# Minibinder substitutions against MazG nucleotide pyrophosphohydrolase

The target is MazG nucleotide pyrophosphohydrolase from Bacteria candidate phyla.

Target sequence: MRNMIKITISGSFRKHLAEVIQIIDKFEKLGVSVLSPKFIKPKNPGAEFVLFEGEDTASPKILEDRHLEIIRQSDALYIVDPDGYVGNSAVMEIGFALALGKPVFSKCQPTEFILSQTGYVKTASVRGVVALLKNAGGR

Starting binder: SESESESESESESSSKLQVLRLMFIVFMKRLGVPSSSVEAGFSPEERELAELIEKLSPEEAFKYFRELFFGEATIEEVIERLRRQ

In silico complex, binder last:
Amino acid sequence: MRNMIKITISGSFRKHLAEVIQIIDKFEKLGVSVLSPKFIKPKNPGAEFVLFEGEDTASPKILEDRHLEIIRQSDALYIVDPDGYVGNSAVMEIGFALALGKPVFSKCQPTEFILSQTGYVKTASVRGVVALLKNAGGR
Amino acid sequence: SESESESESESESSSKLQVLRLMFIVFMKRLGVPSSSVEAGFSPEERELAELIEKLSPEEAFKYFRELFFGEATIEEVIERLRRQ
């Protein structure tokens, strides 16, 4: 299908991995391709920088650069923030997506002051995001 | 995100937060988002960096913010590089 929606998911993989996994499953069940994260089984659970089994490098810079490039390829960025906590890397990823004109959605209202004051990160359910992106994608 | 980094030391975490605030404000200004109350807290160095970086394309600007975030350059060093242009 030429119209498959592509999503990147960001958030704190240290704090919210279980929720991230659930959200990936929800998007995939609706026919949405989740491009990143690609792997979800951590090698080092609880570490500040979570490394997943299947990755060919442990470099945070390389892994972040790959994630950013995948955001560029995606139709939207979705933030898994069940307690409003986003995390430093995810704030950078949000800024990147917004600068490229990509829509950014979140599960809950982010608590970071700059994000909460702007309204450009819109709280939406998985189904809500899919509906919005289908309408924007030219139907 | 595979690249989630929560915190190293308090000092490193504070430095990364400074970079993220600068980046976010610069990029949000390009989208027309009001940011004046947050900008009021900028040091003169932060304000100069923001003014210089604002002239760059989003991709060029992001390259500098990424360098700052990973500690590969300081704000002063980026300002000096940008002033030469």
């Amino acid at each position: 299908m030429r119209n498959m929606i592509k999503i990147t998911i960001s958030g704190s993989f240290r704090k919210h991995l279980a929720e991230v996994i659930q959200i990936i499953d929800k998007f995939e069940k609706l026919g949405v391709s989740v491009l990143s994260p690609k792997f979800i089984k951590p090698k080092n659970p609880g570490a500040e920088f979570v490394l997943f089994e299947g990755e060919d490098t442990a470099s945070p810079k390389i892994l972040e650069d790959r994630h950013l490039e995948i955001i560029r390829q995606s139709d939207a960025l979705y933030i898994v923030d069940p307690d409003g906590y986003v995390g430093n890397s995810a704030v950078m990823e949000i800024g990147f997506a917004l600068a490229l004109g990509k829509p950014v959605f979140s599960k809950c209202q982010p608590t970071e002051f700059i994000l909460s004051q702007t309204g450009y990160v819109k709280t939406a359910s998985v189904r809500g995001v899919v509906a919005l992106l289908k309408n924007a994608g030219g139907r | 995100s595979e690249s989630e980094s929560e915190s190293e030391s308090e000092s490193e975490s504070s430095s990364k937060l400074q970079v993220l605030r600068l980046m976010f404000i610069v990029f949000m200004k390009r989208l027309g988002v009001p940011s004046s109350s947050v900008e009021a807290g900028f040091s003169p160095e932060e304000r100069e960096l923001a003014e210089l970086i604002e002239k760059l394309s989003p991709e060029e600007a992001f390259k500098y913010f990424r360098e700052l975030f990973f500690g590969e350059a300081t704000i002063e060093e980026v300002i000096e590089r940008l002033r030469r242009q």

All structures and binding outcomes here are computational predictions, and none has been measured.

## Round 1: P58V

P58V, in the binder's third helix, is predicted to be helpful. Proline only grazes the target's A99, whereas valine rests against it, plausibly giving that small nonpolar residue a better partner. Elsewhere, binder M28 loses contact with target Y120. This variant becomes the incumbent, the best design so far.

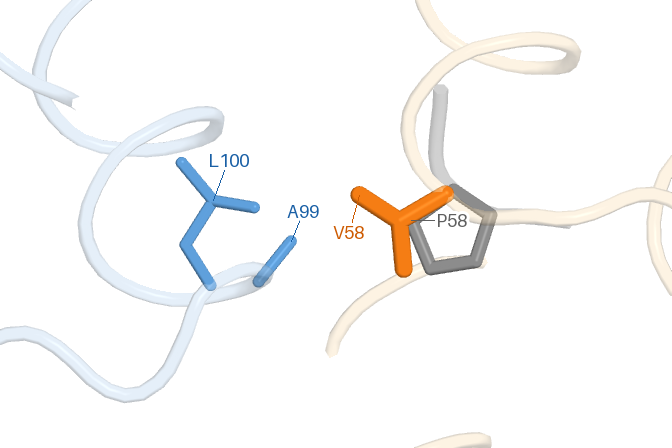
P58V beside target A99 and L100, with the old side chain in gray, the new one in orange and target residues in blue. Dashes in these pictures mark polar contacts in a single prediction; some don't hold up in repeat predictions, and the text doesn't count them.

## Round 2: F62W and F69Q

The calculation strongly disfavors F62W with F69Q, both in helix 3. In the incumbent, F62 lies against the target's L68, M92 and F96, and F69 against its N88 and M92. The variant cannot be placed reliably. Tryptophan may be too bulky, or glutamine a poor cover for M92, but the effects cannot be separated. Neither is kept.

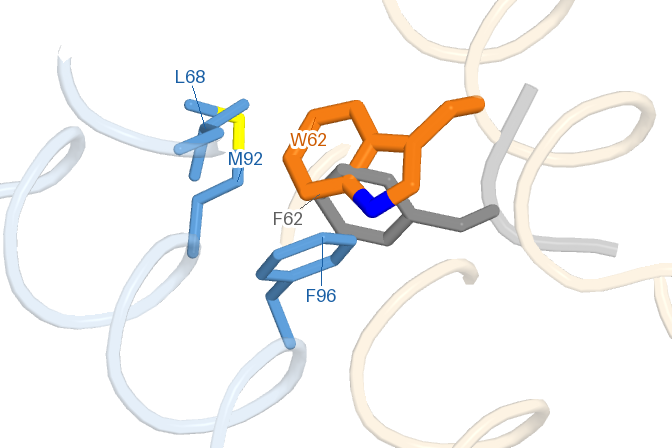
F62W with target L68, M92 and F96.

## Round 3: L20F

L20F, in helix 1, is predicted to be very harmful. Leucine sits against the target's N88, V91 and M92, and with phenylalanine no trustworthy binding arrangement emerges. Both side chains are hydrophobic, so the likely issue is shape: a rigid ring may not fit where the branched leucine does. L20 stays.

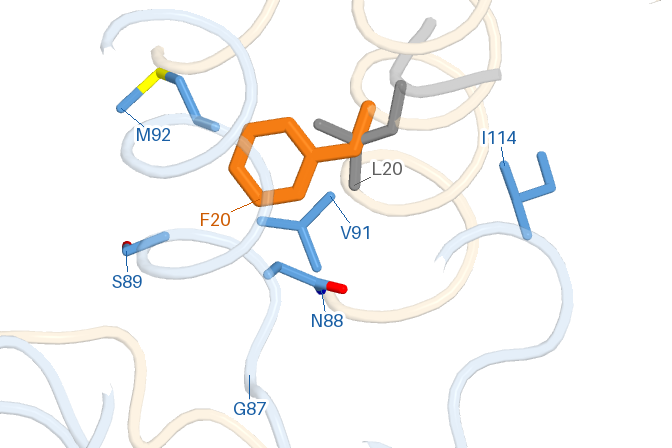
L20F among target residues including N88, V91, M92 and I114.

## Round 4: E12Q and R66L

Together, E12Q and R66L are strongly favored by the calculation. Position 12, in helix 1, has no lasting target contact with either residue. In helix 3, R66 gives up a salt bridge to target D65, and leucine instead lies against the target's E64, D65, L68 and M92. Binder V58 also reaches target F96 and L100, and binder L31 gains contact with target L98.

A shorter, uncharged residue at 66 may let the helix seat more closely, although its contribution is not isolated from that of E12Q. Both enter the incumbent.

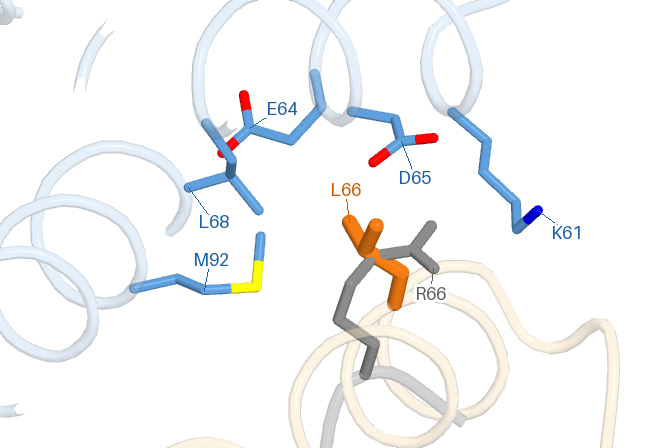
R66L with target K61, E64, D65, L68 and M92.

## Round 5: L20Y

L20Y is strongly disfavored by the calculation. Of leucine's target partners N88, V91 and M92, tyrosine retains only V91. The binder shifts, and its F69 picks up target S89. As with phenylalanine, a ring seems ill suited to this part of helix 1, and the incumbent stands.

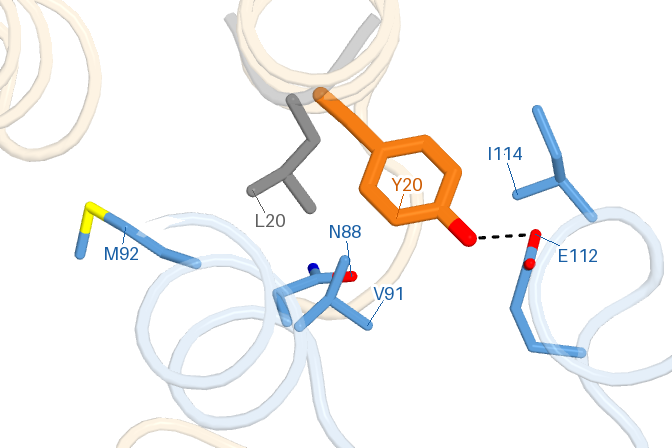
L20Y with target N88, V91, M92, E112 and I114.

## Round 6: M28N

The calculation favors M28N, in helix 1. Neither methionine nor asparagine holds a steady target contact here, so local contacts do not explain the result. The differences lie elsewhere: binder M23 meets target G95, binder R30 meets target A99, and binder K63 forms a salt bridge with target D65, while binder F62 loses target L68. The effect may be indirect. N28 is carried forward.

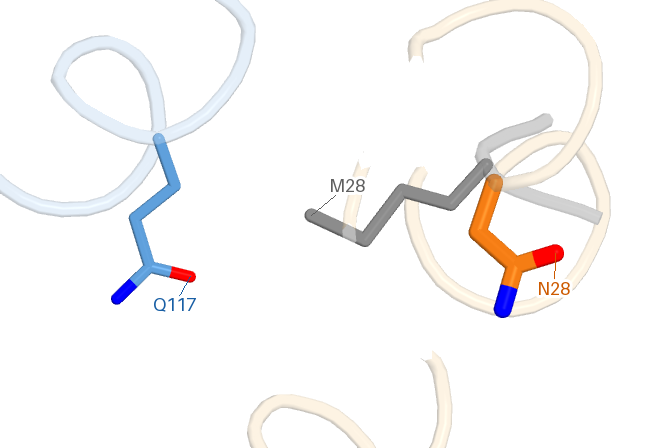
M28N near target Q117.

## Round 7: F70W

F70W, in helix 3, is predicted to do substantial harm. Tryptophan touches the same target residues as phenylalanine, P60, K61 and E64, but the surrounding contacts change. The binder loses its K63 salt bridge to target D65, along with the contacts of R30 with target A99 and L66 with target E64. In exchange, its E59 forms a salt bridge with target R72 and its F62 regains target L68. The larger ring may disturb how the helix sits. F70 is retained.

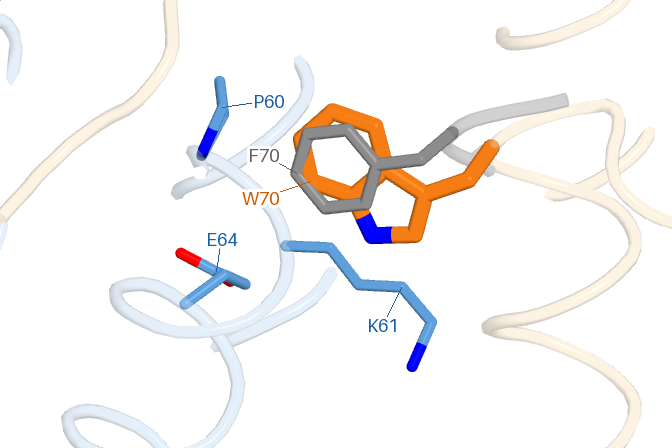
F70W with target P60, K61 and E64.

## Round 8: F27V and V33F

F27V combined with V33F is predicted to be helpful. In helix 1, position 27 moves from the target's A99 to its G95 on becoming valine. In the following loop, position 33 trades target Q117 and T118 for Y120 on becoming phenylalanine. The binder shifts, and its N28 now hydrogen-bonds to target Y120.

A compact valine could allow a close approach to the glycine, and phenylalanine offers the tyrosine an aromatic partner. Neither substitution can be credited alone, and both join the incumbent.

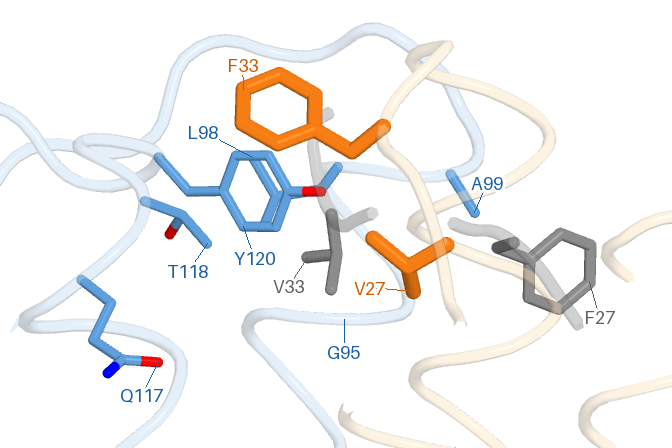
F27V and V33F with target G95, L98, A99, Q117, T118 and Y120.

## Round 9: S37P and V38L

The loop substitutions S37P and V38L are predicted to be harmless, with no clear gain. Position 37 stays clear of the target, while leucine at 38 just brushes target I114, which valine does not reach. Binder F24 gains contact with target I94, and binder N28 rests against target Y120. These additions apparently count for little, and the pair is not adopted.

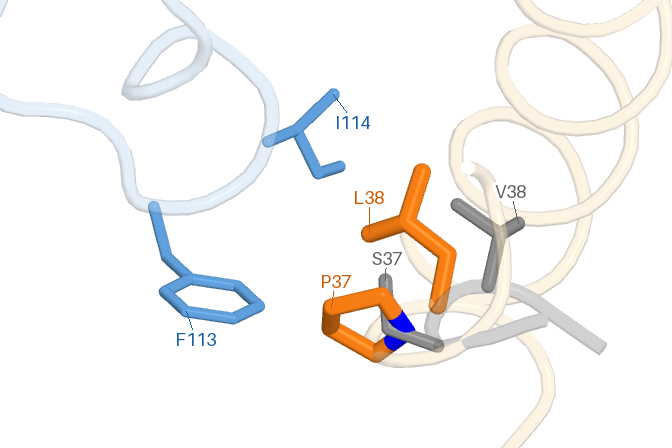
S37P and V38L near target F113 and I114.

## Round 10: E59Q

The calculation is indifferent to E59Q, in helix 3. Glutamate and glutamine both lie against target R72, and the incumbent has no salt bridge there to lose. That suggests the negative charge is dispensable when the side chain keeps its shape. E59 remains.

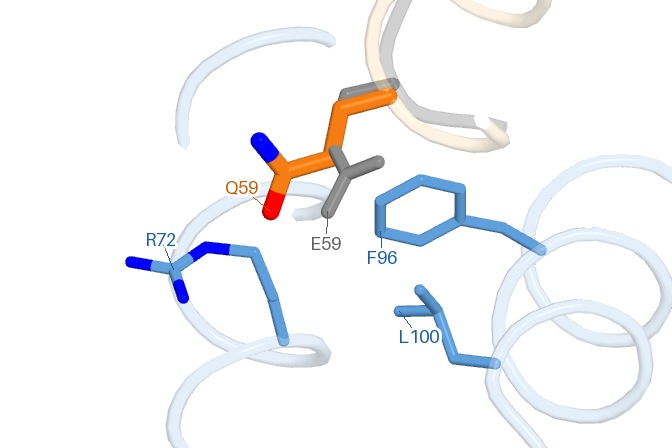
E59Q with target R72, F96 and L100.

## Round 11: V58K

V58K is heavily disfavored by the calculation. Valine nestles against the target's F96, A99 and L100, whereas the lysine variant yields no dependable model of the complex. This patch is nonpolar, and covering it with a long, charged side chain is probably costly. The incumbent keeps V58.

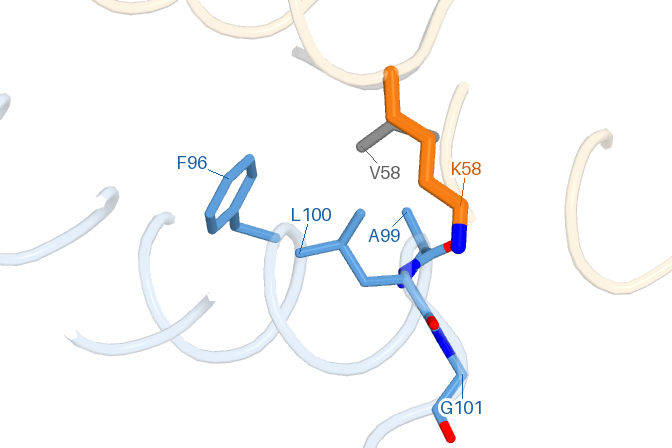
V58K, with the variant overlaid on the incumbent's pose, beside target F96, A99, L100 and G101.

## Round 12: E72L

E72L, in the loop after helix 3, is predicted to be neutral. Leucine still touches target K61 but cannot form glutamate's salt bridge with it. The binder also shifts and loses the bridge between its K63 and target D65. Neither ion pair appears essential, perhaps because water competes for such charges. The incumbent is unchanged.

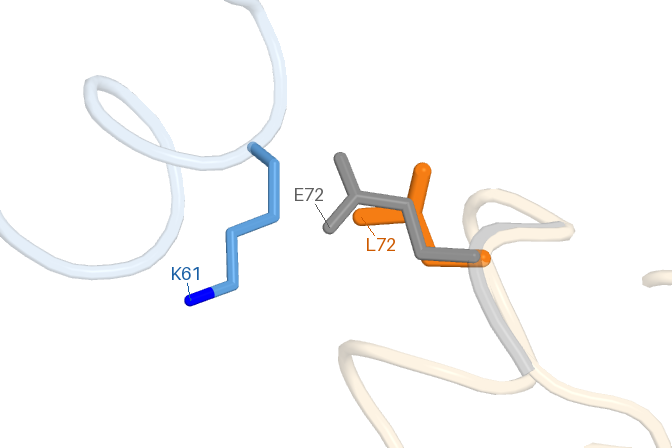
E72L beside target K61.

## Round 13: E2V

Near the binder's N-terminus, E2V is neither favored nor disfavored by the calculation. Glutamate has no persistent target contact, and valine only skims target E64. This serine- and glutamate-rich tail is probably flexible, so a glancing contact would be expected to add little. E2V is not kept.

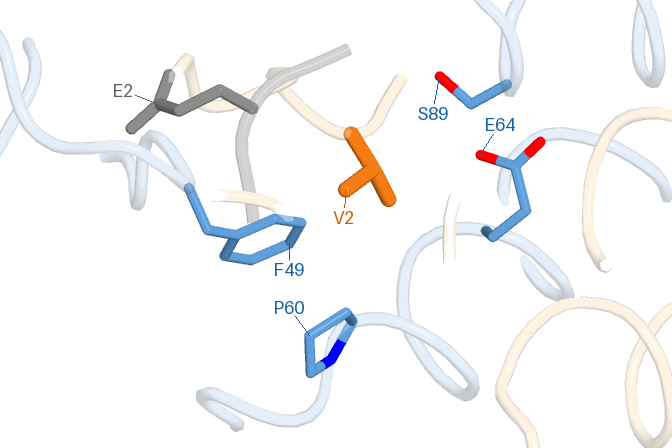
E2V, with the old binder overlaid on the new pose, near target F49, P60, E64 and S89.

## Round 14: E2D and L20A

Pairing E2D with L20A is predicted to be very harmful. Unlike glutamate, aspartate in the tail lightly touches the target's G11, S12, F13 and S89. Alanine at 20 gives up target N88 and M92 and only just reaches V91, while binder E59 loses target R72. The space vacated by leucine is the likelier cause, though this round alone cannot establish that. Both substitutions are dropped.

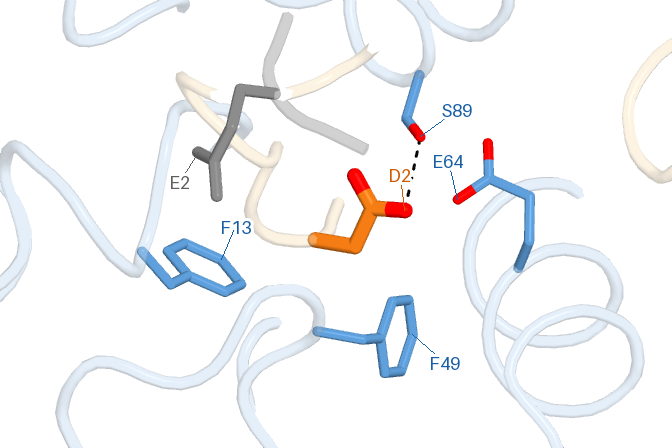
E2D, with the old binder overlaid on the new pose, near target F13, F49, E64 and S89.

## Round 15: E2D and S5N

E2D with S5N is predicted to be harmless but no improvement, and the incumbent stands. Neither tail position engages the target steadily, before or after. Because E2D is tolerated here, L20A probably accounts for the previous round's loss. Position 20 thus appears sensitive to too little side chain as well as too much.

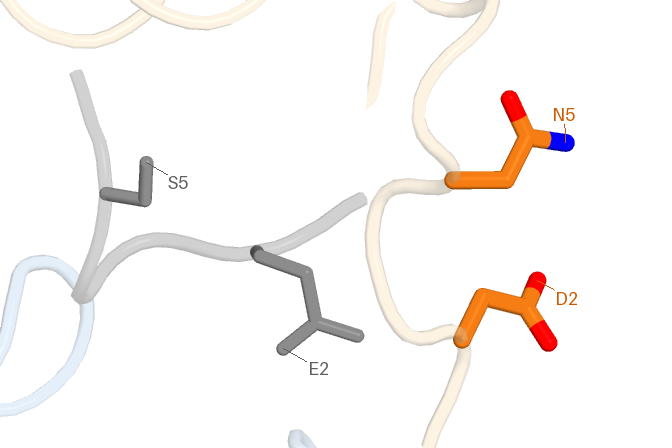
E2D and S5N, with the old binder overlaid on the new pose and no target residue close enough to be drawn.

## Round 16: S3A and E67P

The combination of S3A and E67P is sharply disfavored by the calculation. In the tail, position 3 exchanges a faint contact with target E48 for equally faint ones with F49 and V50. In helix 3, position 67 grazes target K61 as either residue. Binder F62 loses target G95, and the salt bridge from binder K63 to target D65 disappears.

Proline cannot donate a backbone hydrogen bond and may distort a helix that carries much of the interface. That makes E67P the more plausible cause, though it is not tested alone. Neither is carried forward.

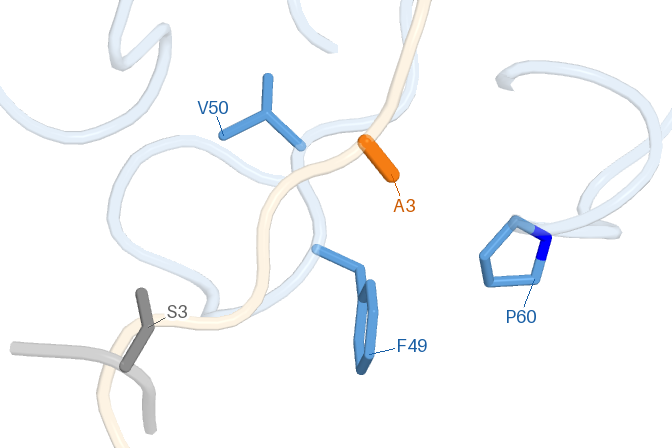
S3A, with the old binder overlaid on the new pose, near target F49, V50 and P60.

## Round 17: F69L

F69L, in helix 3, is predicted to be markedly harmful. Phenylalanine spans the target's N88 and M92, while leucine keeps only M92. Hydrophobicity alone seems insufficient, and the ring's reach and flat face probably matter. This also suggests that F69Q could have contributed to the loss in round 2. F69 stays.

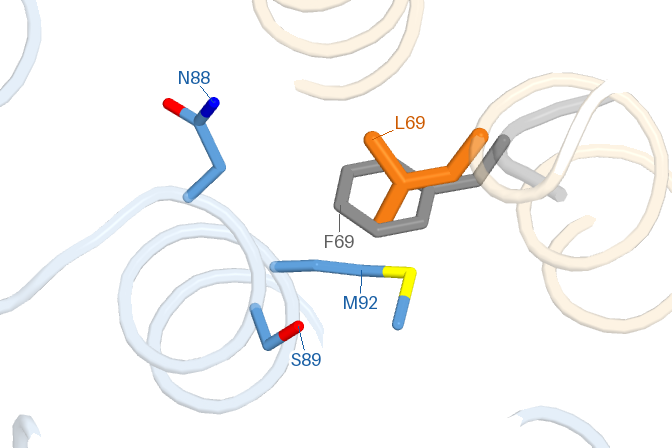
F69L with target N88, S89 and M92.

## Round 18: L20F and F70A

The calculation strongly disfavors L20F together with F70A. In the incumbent, L20 covers the target's N88, V91 and M92, and F70 its P60, K61 and E64. The variant has no credible placement on the target. L20F does this on its own in round 3, so the result says little about alanine at 70. Neither is adopted.

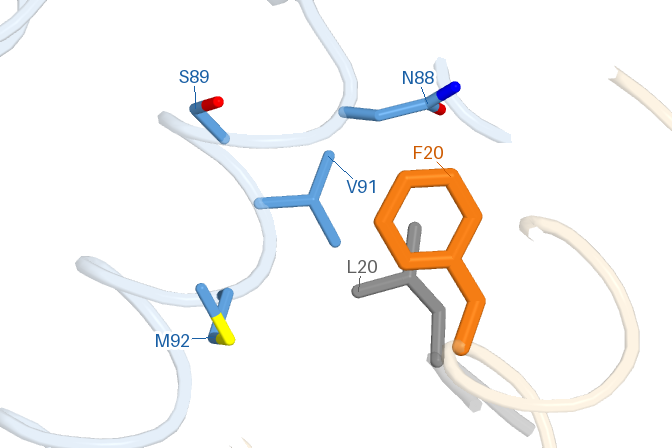
L20F, with the variant overlaid on the incumbent's pose, beside target N88, S89, V91 and M92.

## Round 19: L66Q

L66Q, in helix 3, is predicted to make little difference. Glutamine keeps leucine's contacts with the target's D65, L68 and M92 but not E64, and binder E72 loses its salt bridge to target K61. A polar side chain evidently serves here too, so any benefit of replacing arginine may come from shedding its length or charge more than from adding hydrophobicity. The incumbent retains L66.

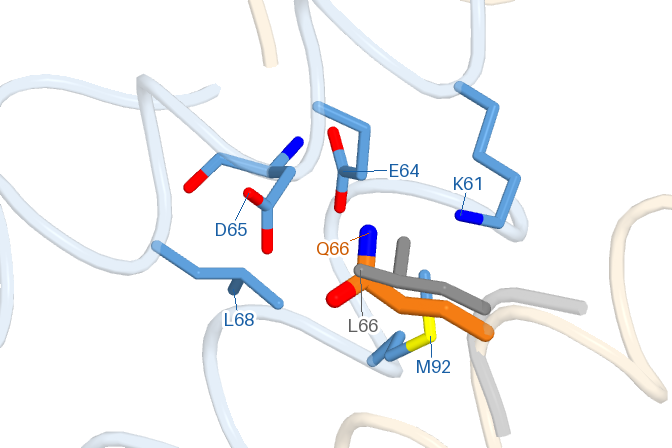
L66Q with target K61, E64, D65, L68 and M92.

## The resulting design

The best design is the incumbent from round 8, carrying E12Q, F27V, M28N, V33F, P58V and R66L. The calculation favors it over the starting binder by a wide margin and models its interface with confidence.

Final binder: SESESESESESQSSSKLQVLRLMFIVVNKRLGFPSSSVEAGFSPEERELAELIEKLSVEEAFKYFLELFFGEATIEEVIERLRRQ

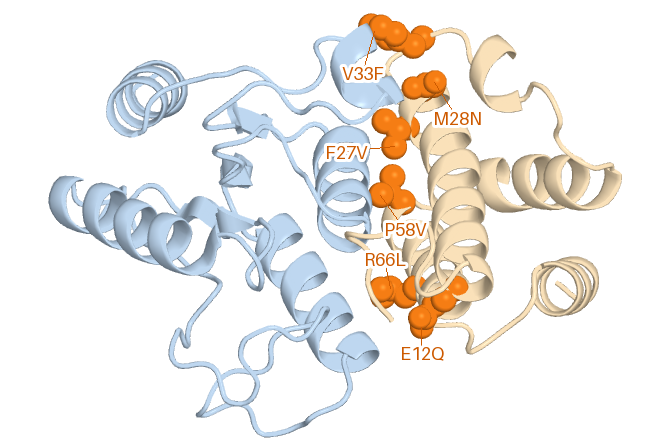
The whole final complex, with the target in pale blue, the binder in pale orange and side chains that differ from the start as orange spheres.

## What the predictions favor

The predictions favor a binder whose first and third helices cover the target's largely nonpolar helical surface from N88 to L100, converging on M92. Binder L20, M23, F62, L66 and F69 all touch that methionine. Fit matters as much as hydrophobicity: position 20 prefers leucine to aromatic rings and probably to alanine, while 69 prefers phenylalanine to leucine. Position 70, against target P60, K61 and E64, prefers phenylalanine to tryptophan. Position 58 is best served, among the residues tried, by a compact nonpolar valine facing target F96, A99 and L100. At 66, an uncharged, medium-sized residue suffices, whether leucine or glutamine.

Around target Y120, the favored arrangement has aromatic F24 and F33 and a hydrogen bond from N28, with V27 nearby against target G95. V27 and F33 are supported only as a pair, and M23, F24, L31 and F62 are never varied alone.

The predictions give little reward for the tested changes to the N-terminal tail or loop positions 37 and 38, and the charges at binder 59 and 72 appear optional. They argue against lysine at 58, against resizing the residues at 20 and 69 or enlarging the one at 70, and, less certainly, against proline at 67 within helix 3.